# Recognition of a helical surface on an Arc family protein by a nanobody

A lone tryptophan distinguished the binding site on the target, an Arc family DNA-binding protein from Gluconobacter. It lay on a largely helical surface that mixed hydrophobic and charged side chains. All structures and outcomes described here were predicted rather than measured, and real binding may differ.

Target sequence: MADEDRYTRITLRIPKELTALLKAAADDSSHSMNAEIVQRLEQSFHNDAFIEVNDDMAEVNLTLAMDMFEWKKEILDSVENDPAATEIEKAIASHEFDKAQRHMRSLFSAVRLSAPLKAELAKRKIR

Starting nanobody: QVQLVESGGGLVQPGRSLRLSCAASGYRVSLFEHAWYRQAPGKQRELVASIYGIGRTNYADSVKGRFTISRDNGKNTVYLQMNSLKPEDTAVYYCNVADGLYWGQGTQVTVSS

Here is the predicted structure of the unmutated complex.
Amino acid sequence: MADEDRYTRITLRIPKELTALLKAAADDSSHSMNAEIVQRLEQSFHNDAFIEVNDDMAEVNLTLAMDMFEWKKEILDSVENDPAATEIEKAIASHEFDKAQRHMRSLFSAVRLSAPLKAELAKRKIR
Amino acid sequence: QVQLVESGGGLVQPGRSLRLSCAASGYRVSLFEHAWYRQAPGKQRELVASIYGIGRTNYADSVKGRFTISRDNGKNTVYLQMNSLKPEDTAVYYCNVADGLYWGQGTQVTVSS
């Protein structure tokens, strides 16, 4: 009786392959199917709240990635114009620049931009 | 040809210190990002510390305050000073450049009574 007051009954249609994964996970954890599902739903909402609290962290991470990209670009330009630079140094600099660019772009696609950050990006004329 | 050669590993008692060295050849250390990673048996390789730019550093939470990454551009060498060593620091330590583009062969660190 008290446990029923804590729970709401709902009916779901779940893909068979996902049900098999849930069953295996429940068995592995010594949980009922219901307990395993409830735990995963609770964790999902905890993760959502954690992400929302970290919006400032997302902007910090993007700003750091932009600074890293600019530094890697400066190194690449320096190495390409340096008569003492080796072909190995040019290859490393190009690799680092490419990775920094991809990392920055991936953060752009995942970040909700605040007005201050949008204004800063416009000022930098990122090319 | 790029070479990274780690040294300075060994067997030490808990609470003691070690200094790892990563001697680089084939490129100038000052130009690129370096990191130390470690891997214990049966575990994933994990970032320990990194250094880039004009000397900016980053550390794993498990080593903050105990480990220090540094470099000497004149000797073309990257260092990891490891103080207050614990048994859980036991691992093979690897130096790398350019976020994993080149790796050294590793040096074993064992912290045991």
């Amino acid at each position: 009786m008290a446990d029923e007051d804590r729970y709401t009954r709902i009916t779901l249609r779940i893909p068979k392959e996902l049900t098999a994964l849930l069953k295996a996970a429940a068995d592995d954890s010594s949980h009922s199917m219901n307990a395993e599902i409830v735990q995963r739903l609770e964790q999902s909402f905890h993760n959502d709240a954690f992400i929302e609290v970290n919006d400032d962290m997302a902007e910090v991470n993007l700003t750091l990635a932009m600074d890293m990209f600019e530094w890697k670009k400066e190194i690449l330009d320096s190495v390409e114009n340096d008569p003492a630079a080796t072909e190995i140094e040019k290859a490393i600099a190009s690799h680092e620049f490419d990775k920094a660019q991809r990392h920055m772009r991936s953060l752009f696609s995942a970040v909700r931009l605040s007005a201050p950050l949008k204004a800063e990006l416009a000022k930098r004329k990122i090319r | 040809q790029v070479q990274l050669v780690e040294s300075g590993g060994g067997l030490v008692q808990p609470g003691r210190s070690l200094r790892l060295s990563c001697a680089a050849s084939g490129y100038r250390v000052s130009l690129f990002e370096h990191a130390w990673y470690r891997q214990a048996p049966g575990k994933q390789r994990e970032l320990v510390a990194s250094i880039y730019g004009i000397g900016r550093t980053n550390y794993a939470d498990s080593v903050k305050g105990r480990f220090t990454i540094s470099r000497d551009n004149g000797k073309n060498t990257v260092y990891l000073q490891m103080n207050s060593l614990k048994p859980e620091d036991t691992a093979v330590y690897y130096c790398n450049v350019a976020d994993g583009l080149y790796w050294g062969q590793g040096t074993q660190v064992t912290v045991s009574s």

Residues were numbered sequentially along each chain, not by an antibody scheme. Initially, the binder's CDR1 lay against target Ile75, Glu89 and Ile92, CDR2 against Met68 and Trp71, and CDR3 along the helix from Ile92 to Lys99. Each candidate carried one or more swaps in the binder and was compared with the parent, the best design up to that point.

## The three loops and their footholds

Swapping glycine 53 to serine in CDR2 produced predicted binding about equivalent to the parent's. Glycine had only grazed target Trp71, whereas serine hydrogen-bonded to it, and binder Ile54 settled against the same ring. These added contacts brought no clear benefit, and the parent was retained.

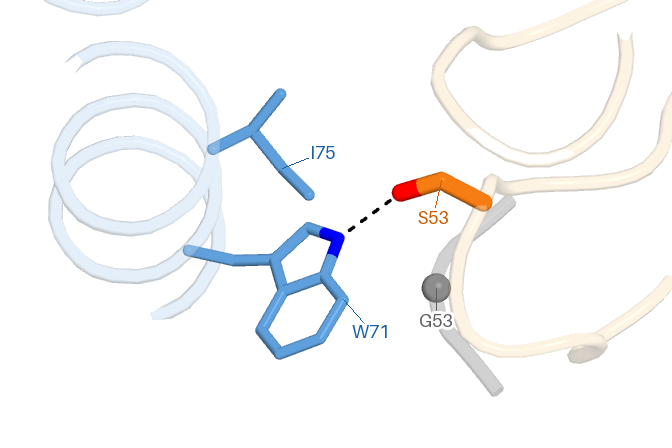
Glycine 53 to serine near target Trp71 and Ile75, with the old residue in gray, the new in orange and the target's residues in blue. These views use one predicted model apiece and draw its polar contacts as dashes; the text follows the consensus of the predictions, so the two can differ.

The candidate with leucine 31 to isoleucine in CDR1 was a weaker predicted binder than the parent. Leucine had rested on target Ile75 and Glu89, but isoleucine reached only Glu89, and binder Phe32 lost contact with target Glu96. Branching nearer the backbone may have fitted this loop less well.

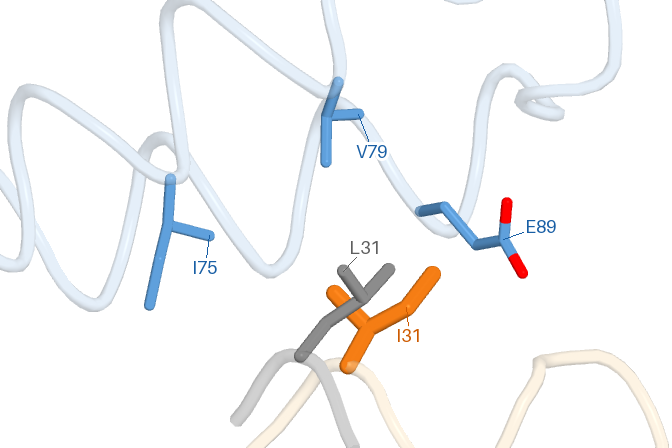
Leucine 31 to isoleucine, with target Ile75, Val79 and Glu89.

Carrying tyrosine 102 to lysine in CDR3, the binder formed a weaker modelled interaction than the parent. The ring had covered target Ile92, while lysine found no lasting partner. Binder Tyr27 and Phe32 also lost contacts, suggesting that the tyrosine helped to seat CDR1.

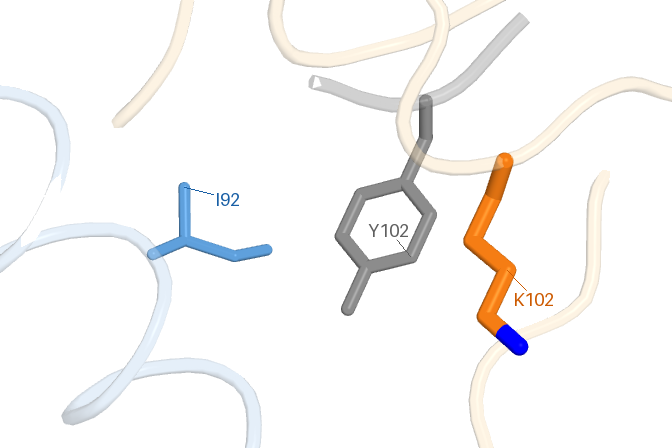
Tyrosine 102 to lysine, beside target Ile92.

The swap of glycine 53 to tryptophan reduced predicted affinity. The new ring lay against target Trp71, which glycine had scarcely reached, so the contacts alone did not explain the loss.

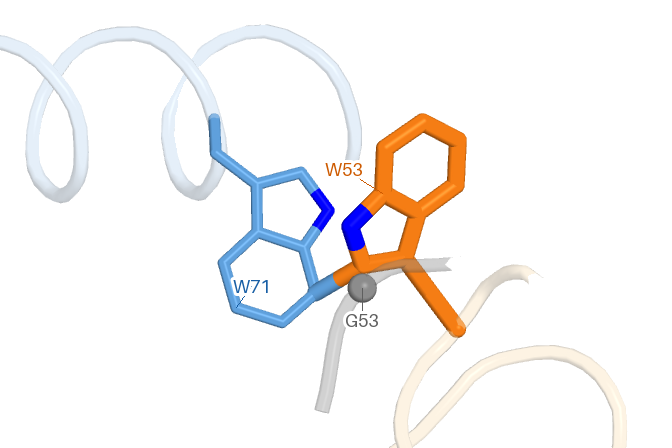
Glycine 53 to tryptophan, beside target Trp71.

Together, glycine 26 to tyrosine, tyrosine 52 to valine and alanine 98 to asparagine, one in each CDR, produced far looser predicted binding. In the parent, Gly26 had brushed target Thr86 and Ile88, Tyr52 had covered target Met68 and Trp71, and Ala98 had met target Glu96. The candidate could not be placed reliably, and no single swap could be blamed.

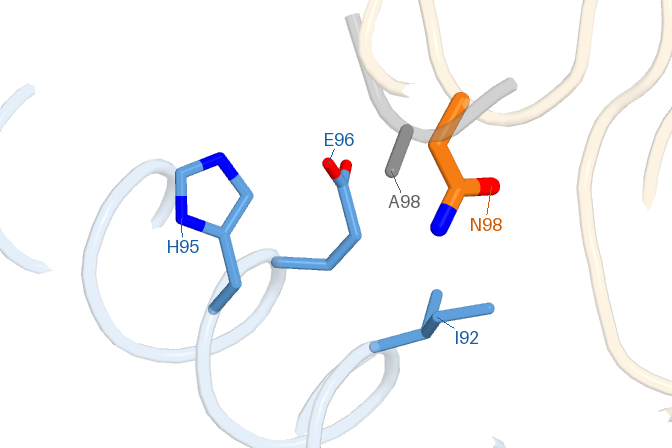
Alanine 98 to asparagine, with target Ile92, His95 and Glu96.

## CDR2 and the tryptophan-bearing helix

The candidate combining tyrosine 52 to leucine, isoleucine 54 to arginine and arginine 56 to methionine was a stronger predicted binder and became the parent. Leucine preserved tyrosine's contacts with target Met68 and Trp71. Arg54, unlike the isoleucine it replaced, formed a salt bridge with target Asp67 and lay against Trp71, while position 56 remained unengaged. In CDR1, Gly26 gained a backbone hydrogen bond to target Thr86, although Leu31 and Phe32 lost some packing and Glu33 lost its salt bridge to target Lys72. The individual swaps' contributions could not be separated here.

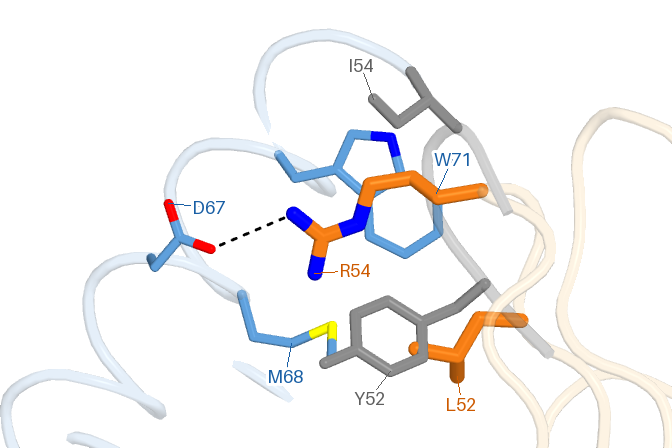
Tyrosine 52 to leucine and isoleucine 54 to arginine, with target Asp67, Met68 and Trp71.

Carrying glycine 53 to serine in this new background, the binder formed a stronger predicted interaction than the parent, and the swap was kept. Serine again replaced a glancing contact with a hydrogen bond to target Trp71, and binder Leu31 regained its contact with target Glu89. Since the same swap had earlier been neutral, its value apparently depended on the surrounding loop.

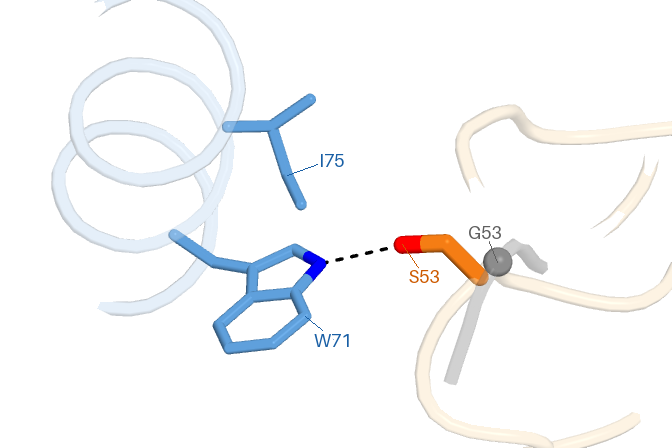
Glycine 53 to serine, with target Trp71 and Ile75.

Changing serine 53 to valine sharply reduced computed affinity. Lacking a hydroxyl, valine gave up the hydrogen bond to target Trp71 and leaned on Ile75 instead. Binder Arg54 gained a salt bridge with target Glu74, but CDR1 lost contacts with target Glu89 and Glu96. As with tryptophan, a larger hydrophobic residue seemed ill suited to this position.

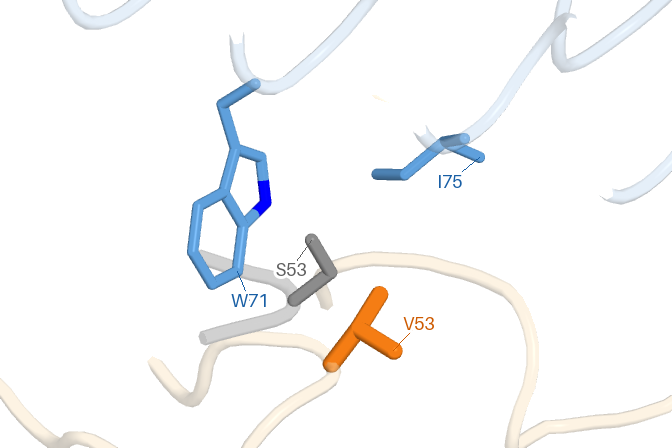
Serine 53 to valine, with target Trp71 and Ile75.

## Charged and hydrophobic contacts of CDR1 and CDR2

Swapping arginine 28 to proline, leucine 31 to tyrosine and glutamate 33 to proline produced much looser predicted binding than the parent's. Arg28 had formed salt bridges with target Asp82 and Glu89, Leu31 had rested on that same Glu89, and Glu33 had made a backbone hydrogen bond to target Glu96. No dependable arrangement emerged for the candidate. Proline lacks both a charge and a backbone amide hydrogen, which may have mattered, but the swaps were not isolated.

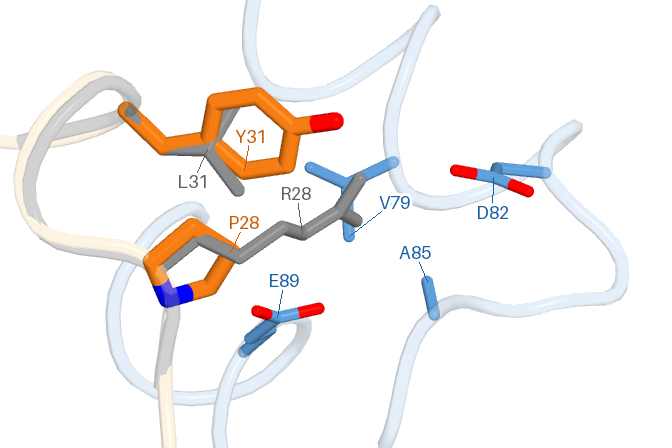
Leucine 31 to tyrosine and arginine 28 to proline, superimposed on the parent's pose near target Val79, Asp82, Ala85 and Glu89.

The candidate with arginine 54 to asparagine in CDR2 was a weaker predicted binder than the parent. The shorter, neutral side chain still touched target Trp71 but lost the salt bridge to Asp67. This suggested that the charge pair contributed beyond simple packing.

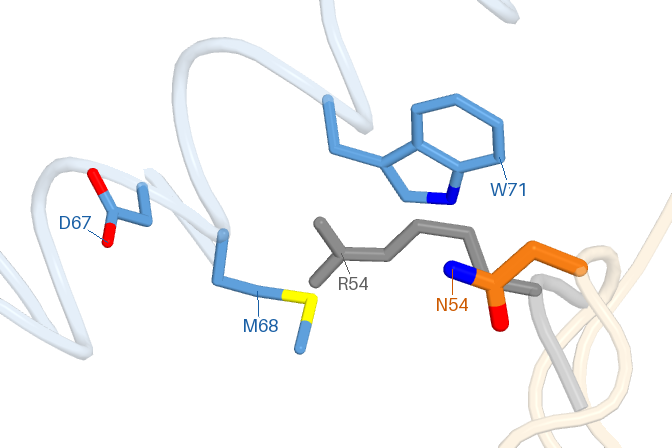
Arginine 54 to asparagine, with target Asp67, Met68 and Trp71.

With leucine 52 to isoleucine, the binder formed a modelled interaction that roughly matched the parent's, and leucine stayed. Both isomers lay against target Met68, whose flexible side chain could plausibly accommodate either shape.

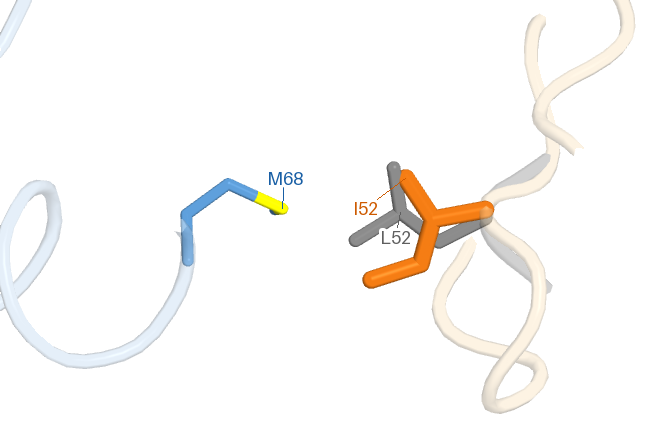
Leucine 52 to isoleucine, beside target Met68.

## CDR1 across the helical face

The swap of leucine 31 to glutamate greatly reduced predicted affinity. Leucine had rested against target Glu89, whereas the candidate's position on the target was uncertain. Repulsion between neighbouring carboxylates was a plausible cause, along with the loss of hydrophobic surface.

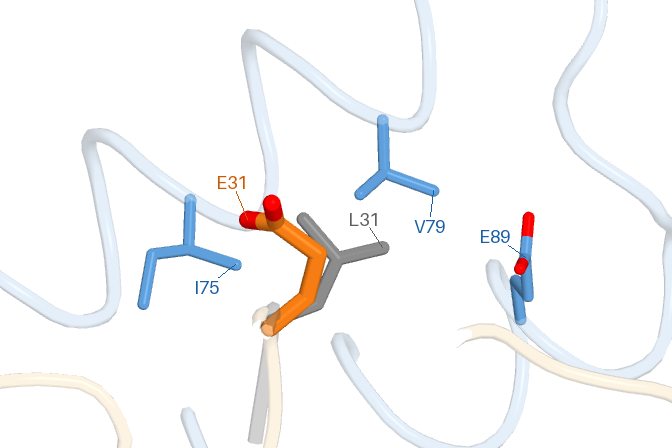
Leucine 31 to glutamate, with target Ile75, Val79 and Glu89.

Changing phenylalanine 32 to leucine produced far looser computed binding than the parent's. The ring had nestled among target Glu89, Ile92, Ala93 and Glu96, spanning successive helical turns. With leucine the complex could not be modelled reliably, perhaps because the smaller side chain left this space poorly filled.

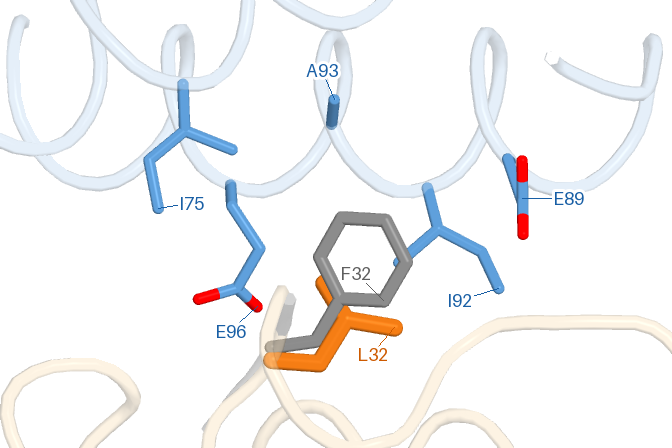
Phenylalanine 32 to leucine, with target Ile75, Glu89, Ile92, Ala93 and Glu96.

The candidate with phenylalanine 32 to tryptophan was a far weaker predicted binder than the parent. No trustworthy contacts emerged to replace phenylalanine's packing along the target helix. Since a smaller aliphatic residue and a larger aromatic one both fared badly, the site appeared to select for size and shape.

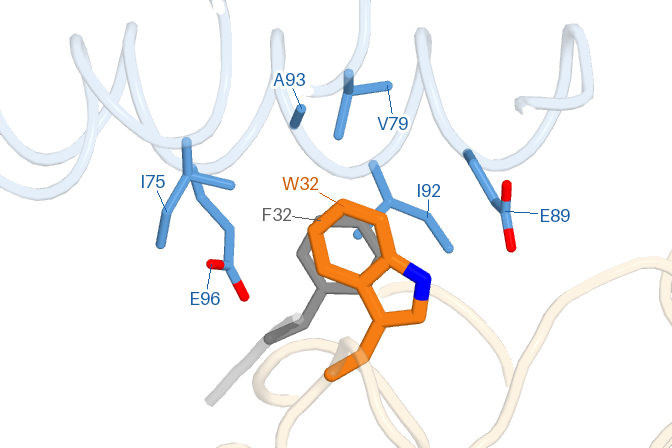
Phenylalanine 32 to tryptophan, with target Ile75, Val79, Glu89, Ile92, Ala93 and Glu96.

Carrying glutamate 33 to aspartate, the binder formed a stronger predicted interaction and became the parent. Aspartate kept the backbone hydrogen bond to target Glu96, added packing against it, and restored the salt bridge to target Lys72. The like charge of Glu96 remained close, so the shorter side chain probably helped through better placement of its carboxylate.

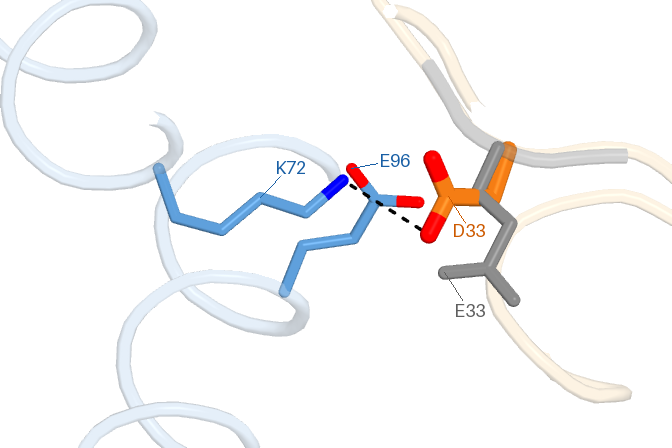
Glutamate 33 to aspartate, with target Lys72 and Glu96.

The swap of aspartate 33 to asparagine reduced expected affinity. The amide retained the packing and backbone bond with target Glu96 without the like charge, but offered target Lys72 only a hydrogen bond. Binder Ser53 also gained a hydrogen bond to that lysine. The salt bridge was apparently worth more than these compensations.

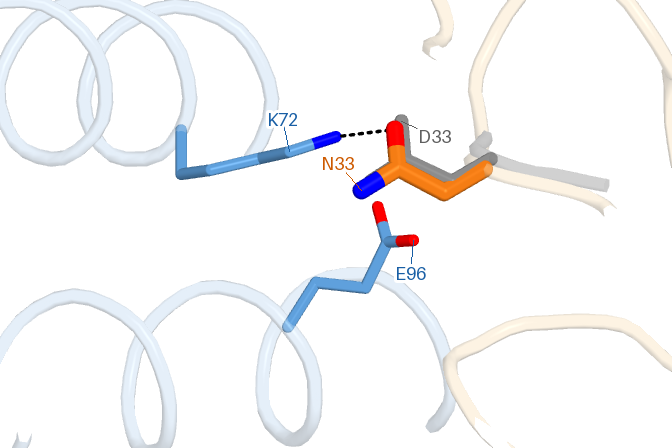
Aspartate 33 to asparagine, with target Lys72 and Glu96.

## The interface as a whole

The best design carried glutamate 33 to aspartate, tyrosine 52 to leucine, glycine 53 to serine, isoleucine 54 to arginine and arginine 56 to methionine. It was predicted to bind far better than the starting nanobody, and its interface was modelled with confidence.

Final nanobody: QVQLVESGGGLVQPGRSLRLSCAASGYRVSLFDHAWYRQAPGKQRELVASILSRGMTNYADSVKGRFTISRDNGKNTVYLQMNSLKPEDTAVYYCNVADGLYWGQGTQVTVSS

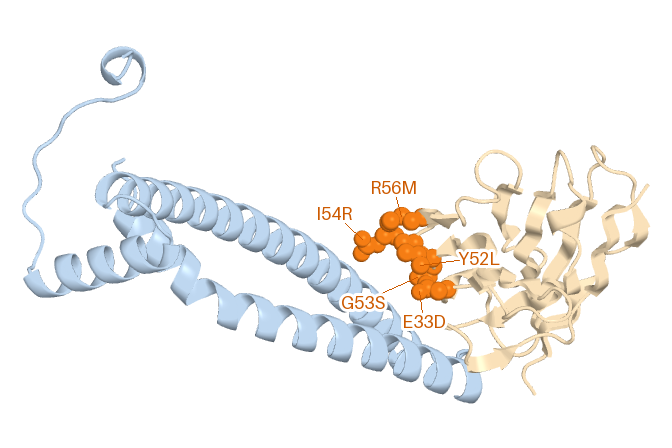
The final complex, with the target in pale blue, the binder in pale orange and side chains that differ from the start as orange spheres.

The predictions favored a binder with phenylalanine at 32 against the target helix from Glu89 to Glu96, and tyrosine at 102 on target Ile92, alongside binder Tyr27 and Leu101. Around this core they favored complementary charges: aspartate at 33 for target Lys72 and arginine at 54 for target Asp67. Binder Arg28 paired with target Asp82 and Glu89, and binder Asp99 with target Lys99, although neither was varied alone. Leucine was preferred at 31, leucine or isoleucine served at 52, and serine at 53 suited target Trp71 once the neighbouring residues had changed. The predictions argued against resizing Phe32, placing isoleucine or glutamate at 31, putting larger hydrophobic residues at 53 or lysine at 102, and neutralizing the charges at 33 and 54.